# Substitutions in a minibinder against the putative N-acetyltransferase YsnE

The starting design is an 85-residue minibinder that sets its strands, loops and second helix against the putative N-acetyltransferase YsnE. All structures and binding effects here are computed, not measured.

Target sequence: MIEIHEADPTSDALRPLIEAHFAHGEAAGPAESNHTMDAQALAAEGIRFWAMFEDGQPVGCGALKALPDGTAEVKSVHIISKVRGRGLARQMMNHLTDEAGIQGVAALVLETGSEHLPEYAAARKLYERLGYSYCGPIFGYEDDPNSAFMRLALEPRK

Starting design: MRRYEIPPEIRRLLLELAAEAGGSPAQRVEMSPEVAAWARSLREEARAEGDGSRHIPVELDGYRFMFEYSPFGRVSLDVSRLPAQ

Co-folded model of the target and the binder:
């Protein structure tokens, strides 16, 4: 059974998940890196963090960060490798979209790997299928050849 | 928490951002090219010392400057006021 709950990214139960997320995509980095500060940053005010559980075991996460322009940034979406290919990333993204809609967020924005990074093609396709369109940089971000930015406008609730 | 030497020009620019960003909660701000370049050098130093974190806090004059580094080579900055202690 898959359940998604708002959760504490600094908890001991989520540490392996958080470490796997922040280690992902890292080129030959320092051995045995500690990601305690990264977890603390996800617990900061203005960020809402969810973990996904399969039969009580953490298997994924995702977060929303409110931005000054009334949008929210989708951050830290990660599904552990052993359960990939089951649509769980889409399920997490749908959850974040629902939560953003409840909060009255005008749009969701995200950064992902650009066409210069072929390993992010699956992620780009997922976001395209969810209705995201390519856009310019998110507030406070710069252009980078390795970054692509995408946006999903949310419909006003009646 | 690691403290980093802050060049005088960078210190001035950071304090200008803090004056504009206000307090709590932390707020995303736009960095000048000089601050962004310094932030990247800061990460290179931290990684050389064995710190692979994607977030580096810098505390200055009662503010926290949280630099975040994406896997794509981009840096961003959130500013918050530290609690009175």
């Amino acid at each position: 059974m898959i359940e998604i709950h708002e959760a504490d990214p600094t908890s001991d139960a989520l540490r392996p998940l958080i470490e796997a997320h922040f280690a992902h995509g890292e080129a030959a980095g320092p051995a045995e890196s500690n990601h305690t500060m990264d977890a603390q940053a996800l617990a900061a005010e203005g960020i809402r963090f969810w973990a996904m559980f399969e039969d009580g075991q953490p298997v994924g996460c995702g977060a929303l960060k409110a931005l000054p322009d009334g949008t929210a940034e989708v951050k830290s979406v990660h599904i552990i490798s052993k359960v990939r290919g089951r649509g769980l990333a889409r399920q997490m993204m749908n959850h974040l979209t629902d939560e953003a809609g409840i909060q009255g967020v005008a749009a969701l924005v995200l950064e992902t790997g650009s066409e210069h990074l072929p390993e992010y093609a699956a992620a780009r396709k997922l976001y395209e299928r969810l209705g995201y369109s390519y856009c310019g940089p998110i507030f406070g971000y710069e252009d980078d050849p390795n970054s692509a930015f995408m946006r999903l406008a949310l419909e006003p609730r009646k | 928490m690691r403290r980093y030497e802050i060049p005088p020009e960078i210190r001035r620019l950071l304090l200008e951002l803090a004056a504009e960003a206000g307090g709590s909660p932390a707020q995303r701000v736009e960095m000048s090219p000089e601050v962004a370049a310094w932030a990247r050098s800061l990460r290179e130093e931290a990684r050389a010392e064995g710190d692979g974190s994607r977030h580096i806090p810098v505390e200055l004059d009662g503010y926290r400057f949280m630099f975040e580094y994406s896997p794509f080579g981009r840096v961003s900055l959130d500013v918050s006021r530290l609690p009175a202690q």

Binder Arg28, in strand 1, forms a salt bridge with target Glu73 and lies along the target loop from Phe139 to Tyr141. Binder Ser53, Arg54 and His55 gather around target Asp38, while binder Phe72 rests against target Leu117 and Tyr120. Further salt bridges join binder arginines to target Glu26, Glu111 and Glu142, and binder Glu68 and Asp78 to target Lys75 and Lys65, respectively.

## Candidate 1: p.Arg28Glu, p.Gly52Asp, p.Ser76His

Together, p.Arg28Glu, p.Gly52Asp and p.Ser76His are predicted to be severely damaging relative to the starting design. No reliable pose emerges. Reversing the charge at binder position 28 could turn attraction to target Glu73 into repulsion, but the lost loop glycine and the larger side chain beside target Tyr141 may also contribute.

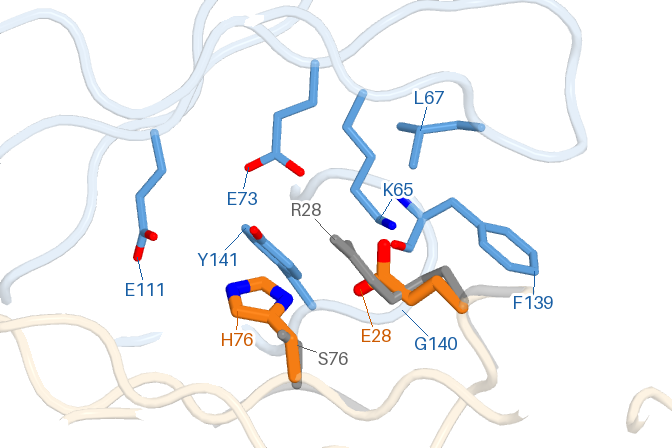
Binder p.Arg28Glu and p.Ser76His are overlaid on the earlier pose near target Glu73 and Tyr141, with old side chains gray, new ones orange and target residues blue. In every panel, a dashed line is a polar contact in that particular model; the text goes by what most predictions agree on, which may be fewer bonds.

## Candidate 2: p.Arg28Lys, p.Arg47Gln

With p.Arg28Lys and p.Arg47Gln, the design is inferior by the score. Binder Lys28 still lies along the target loop but loses the salt bridge to target Glu73 and the hydrogen bond to the target Phe139 backbone. In helix 2, binder Gln47 gives up the bridge to target Glu26. Either change could outweigh a new hydrogen bond between binder Ser24 and target Glu45.

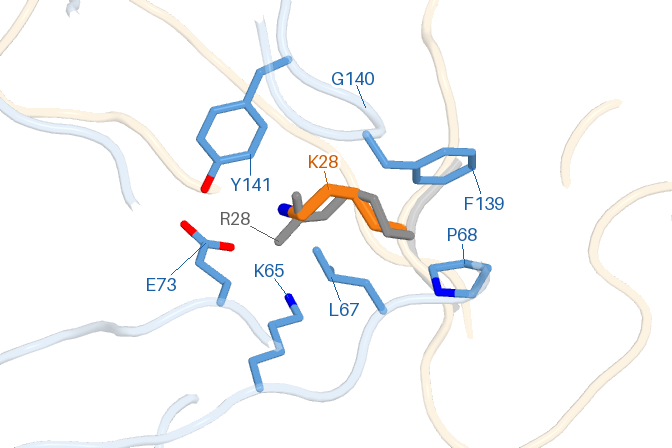
Binder p.Arg28Lys is shown with target Lys65, Glu73 and Phe139.

## Candidate 3: p.Pro25His

The loop substitution p.Pro25His is predicted to be tolerated, with no clear gain, and is not kept. Histidine touches target Glu45 as proline does and adds a hydrogen bond to it. That bond may merely replace one with water.

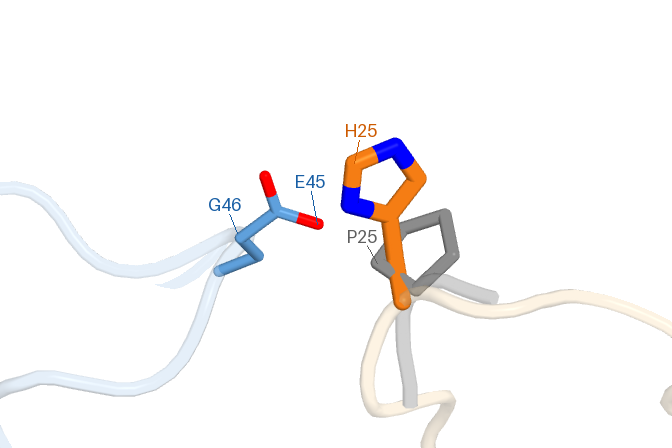
Binder p.Pro25His appears beside target Glu45 and Gly46.

## Candidate 4: p.Met1Leu, p.Arg28Met, p.Arg74Asp

Combining p.Met1Leu, p.Arg28Met and p.Arg74Asp gives a design far inferior by the score, and its placement is uncertain. Binder Met1 has no stable target contact to lose, whereas the arginines pair with target Glu73 and Glu111. Removing their positive charges and placing an acid near Glu111 is the likelier cause.

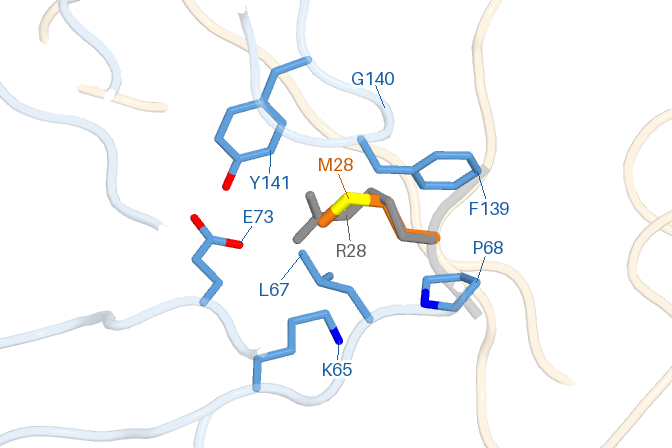
Binder p.Arg28Met is superimposed on the earlier pose near target Glu73 and Phe139.

## Candidate 5: p.Gly50Val, p.Ser53His, p.His55Tyr

The set p.Gly50Val, p.Ser53His and p.His55Tyr is predicted to be highly damaging. In the running best, binder Ser53 and His55 hydrogen-bond to target Asp38 where a loop enters strand 2. Bulkier residues may crowd this patch or distort the loop, though there is no dependable pose to confirm it.

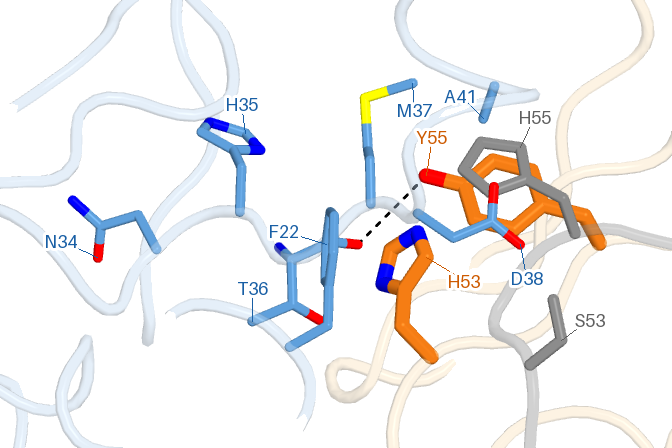
Binder p.His55Tyr and p.Ser53His are drawn with target Phe22, Asp38 and Ala41.

## Candidate 6: p.Arg54Gly, p.Ser70Arg

By the score, p.Arg54Gly with p.Ser70Arg is greatly inferior, and the binding mode is unresolved. Glycine removes a loop side chain that leans on target Phe22 and hydrogen-bonds to the backbone of target Phe22 and His24. In strand 3, arginine could complement target Glu111 in charge but may be too large for the serine's place.

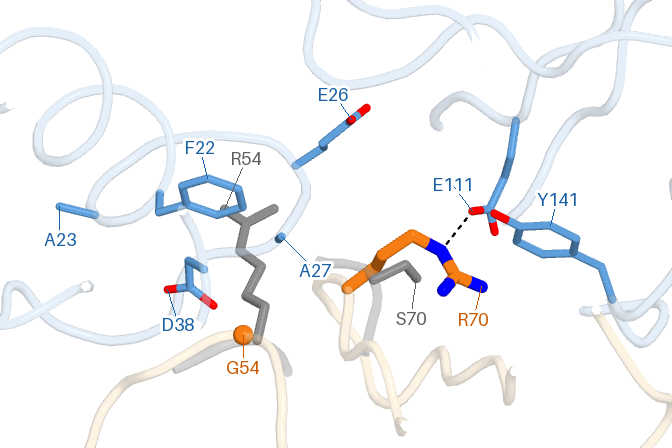
Binder p.Arg54Gly and p.Ser70Arg appear with target Phe22, Asp38 and Glu111.

## Candidate 7: p.Met1Leu, p.Arg54Met, p.Gly73Lys

Introducing p.Met1Leu, p.Arg54Met and p.Gly73Lys is predicted to be very damaging. The complex cannot be modelled with confidence. Methionine cannot reproduce the side-chain hydrogen bonds of binder Arg54, and replacing binder Gly73, which only grazes target Asp144, may strain the start of strand 4.

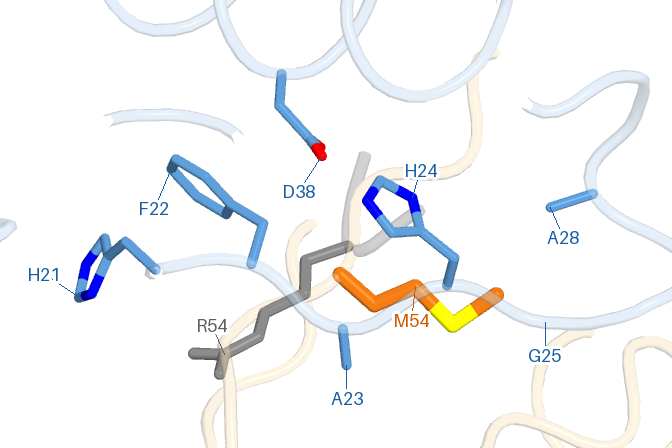
Binder p.Arg54Met is shown with target Phe22, His24 and Asp38.

## Candidate 8: p.Arg28Trp, p.Arg47Ser, p.Arg54Met

The candidate carrying p.Arg28Trp, p.Arg47Ser and p.Arg54Met is far inferior by the score and finds no convincing pose. It lacks the arginines that reach target Glu73, Glu26 and the backbone around Phe22. Losing these polar links is a plausible cause, although their shares cannot be separated.

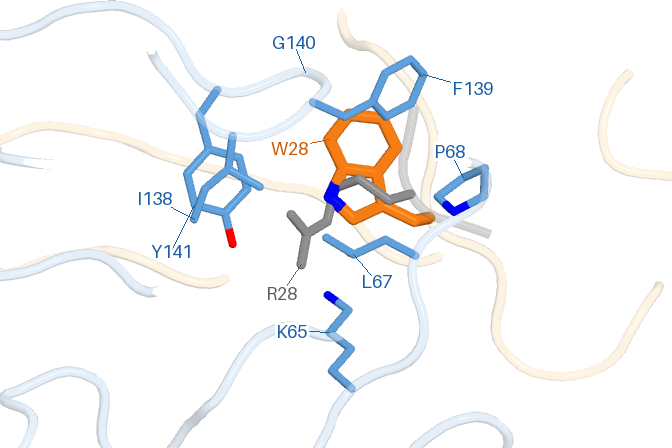
Binder p.Arg28Trp is drawn with target Leu67, Phe139 and Tyr141.

## Candidate 9: p.Glu30Gln, p.His55Thr

The pair p.Glu30Gln and p.His55Thr is about level by the score, so the starting design remains the running best. Binder Gln30 trades packing against target Phe139 for a hydrogen bond to the target Gly140 backbone. Binder Thr55 leaves target Phe22 and Ala41 for Met37 but preserves the hydrogen bonds to target Asp38, perhaps the more important role. Elsewhere, binder Ser70 gains a bond to target Glu111, while binder Arg40 loses its bridge to target Glu142.

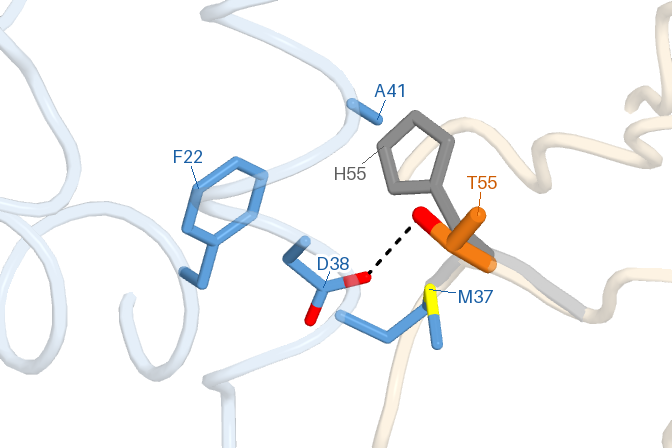
Binder p.His55Thr appears among target Phe22, Met37, Asp38 and Ala41.

## Candidate 10: p.Glu30Arg

On its own, p.Glu30Arg is predicted to be advantageous, and this candidate becomes the running best. Both loop side chains lie against target Phe139, so direct contacts do not explain the gain. A positive charge may better suit a target loop that also carries Glu142 and Asp144.

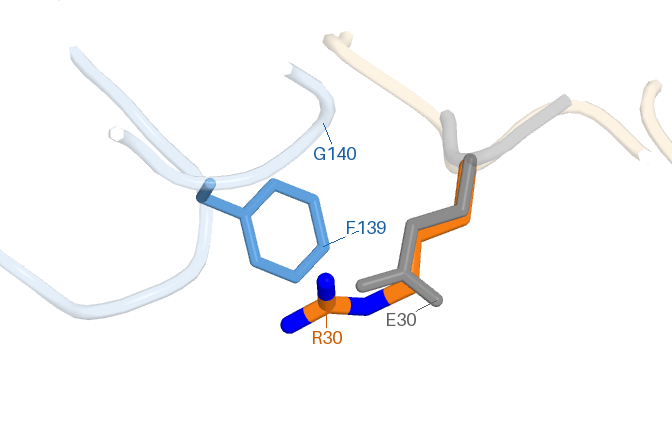
Binder p.Glu30Arg is shown beside target Phe139 and Gly140.

## Candidate 11: p.Ala26Gly, p.Arg74Asn

Adding p.Ala26Gly and p.Arg74Asn yields a design superior by the score, and both are carried forward. In strand 1, the backbone of binder Gly26 hydrogen-bonds to target Lys65. In strand 4, binder Asn74 surrenders the salt bridge to target Glu111, stays against target Tyr141, and hydrogen-bonds to target Ser147 and the Glu142 backbone. Binder Ser70 now bonds to target Glu111. These short polar links may more than repay the lost bridge, but neither substitution is tested alone.

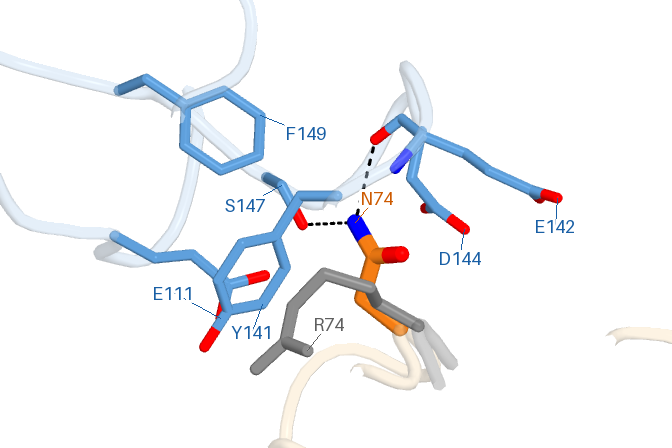
Binder p.Arg74Asn is drawn with target Glu111, Tyr141, Glu142 and Ser147.

## Candidate 12: p.Arg28Glu, p.Arg30Gln

Against the new running best, p.Arg28Glu with p.Arg30Gln is predicted to be strongly damaging. Binder Glu28 pairs with target Lys65 but loses the links to target Glu73 and the Phe139 backbone, and the bond between binder Gly26 and target Lys65 disappears. Binder Gln30 bonds to the target Gly140 backbone but displaces the favorable arginine. The new pairings apparently cannot make up for these losses.

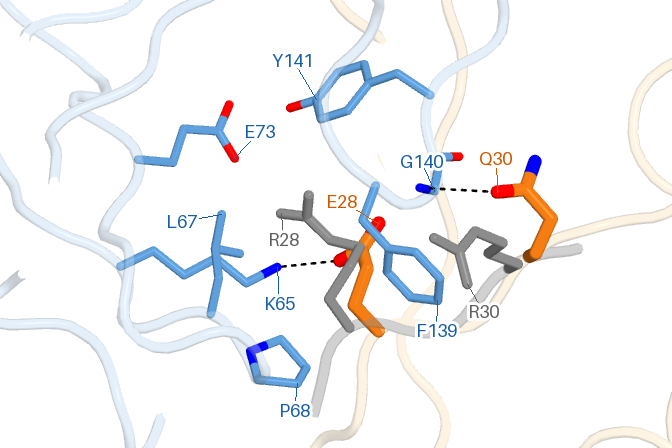
Binder p.Arg28Glu and p.Arg30Gln appear with target Lys65, Glu73, Phe139 and Gly140.

## Candidate 13: p.Arg40Phe, p.Phe72Tyr

The substitutions p.Arg40Phe and p.Phe72Tyr leave the design far inferior by the score, without a trustworthy pose. Phenylalanine in helix 2 cannot keep the salt bridge to target Glu142. Tyrosine adds a hydroxyl to a ring already surrounded by target residues including Gly113, Leu117 and Tyr120, where room may be short. Either could be responsible.

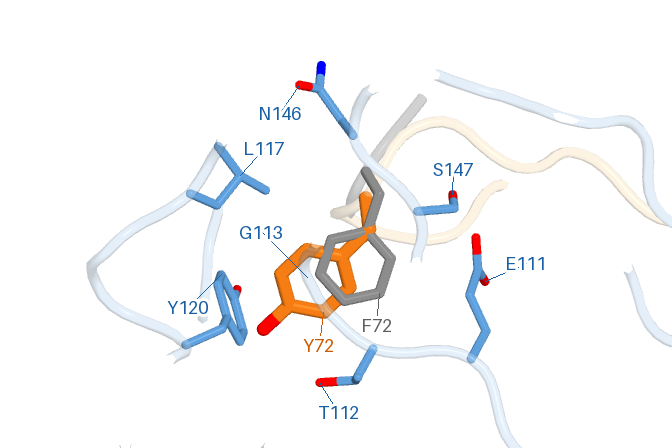
Binder p.Phe72Tyr is overlaid on the earlier pose near target Gly113, Leu117 and Tyr120.

## Candidate 14: p.Ser53Val, p.Arg54Ile, p.Asn74Asp

Jointly, p.Ser53Val, p.Arg54Ile and p.Asn74Asp are predicted to be severely damaging. The binder shifts, its residues 53 to 55 lose hydrogen bonds to target Asp38, and its Arg47 parts from target Glu26. Binder Asp74 retains the bond to target Ser147 but brings a negative charge near target Glu111 and Asp144. Lost anchoring and repulsion may both contribute.

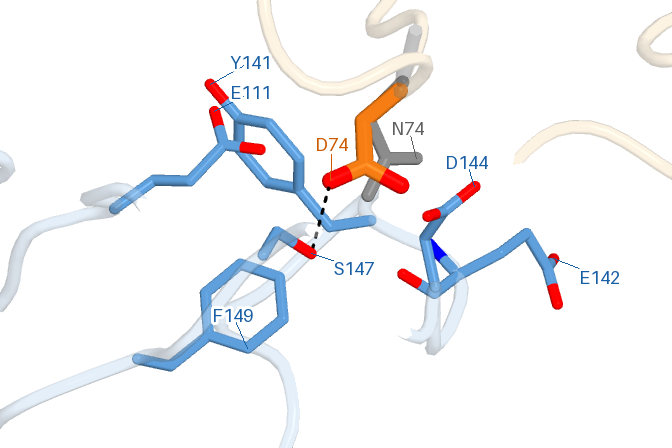
Binder p.Asn74Asp is shown with target Glu111, Asp144 and Ser147.

## Candidate 15: p.Ser32Leu, p.Trp38Tyr, p.Phe72Val

With p.Ser32Leu, p.Trp38Tyr and p.Phe72Val, the design is superior by the score and becomes the running best. The smaller binder Val72 keeps contact with target Leu117, Tyr120 and Asn146 while withdrawing from target residues 111 to 113. Binder Leu32 and Tyr38, like their predecessors, make no persistent target contact, yet nearby binder Met31 and Ala36 now meet target Glu142. Local repacking may help, but no single substitution can be credited.

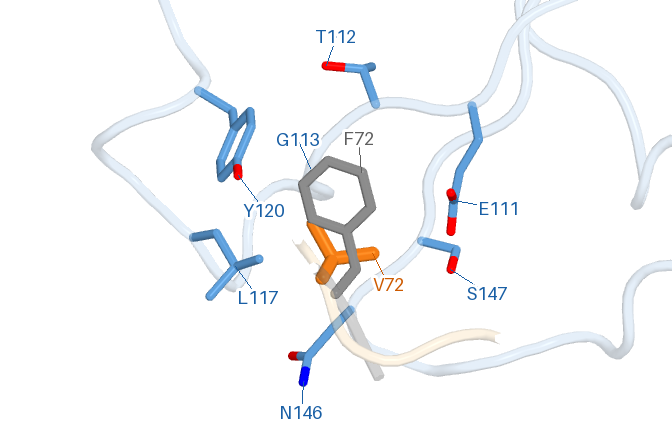
Binder p.Phe72Val is drawn with target Leu117, Tyr120 and Asn146.

## The resulting design

Candidate 15 is the overall best, far superior to the start by the score and with a confidently predicted interface. It carries p.Ala26Gly, p.Glu30Arg, p.Ser32Leu, p.Trp38Tyr, p.Phe72Val and p.Arg74Asn.

Final design: MRRYEIPPEIRRLLLELAAEAGGSPGQRVRMLPEVAAYARSLREEARAEGDGSRHIPVELDGYRFMFEYSPVGNVSLDVSRLPAQ

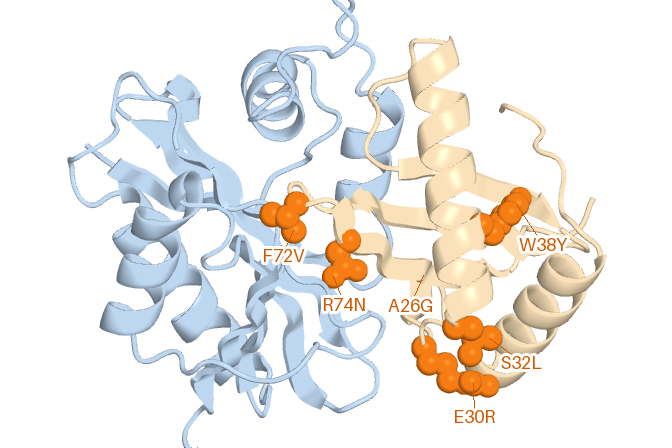
The whole final complex shows the target in pale blue and the binder in pale orange, with side chains that differ from the start as orange spheres.

## What YsnE wants from a binder

The predictions favor arginine at binder position 28, linking target Glu73 to the Phe139 backbone, and at positions 30, 40 and 47, facing target Phe139, Glu142 and Glu26, respectively. The best design also keeps binder Glu68 and Asp78 opposite the target's lysines. Around target Phe22 and Asp38, the favored binder residues are Ser53, Arg54 and a hydrogen-bonding side chain at 55, either histidine or apparently threonine.

Compact residues appear to suit other binder sites: glycine at 26 beside target Lys65, serine at 70 beside target Glu111, hydrophobic valine at 72 against target Leu117 and Tyr120, and neutral asparagine at 74 beside target Ser147.

The predictions disfavor acids at binder positions 28 and 74, loss of Arg54, and added bulk around target Asp38. Only the gain from Arg30 is isolated by a single substitution, so the other preferences are inferences from combined changes and modelled contacts.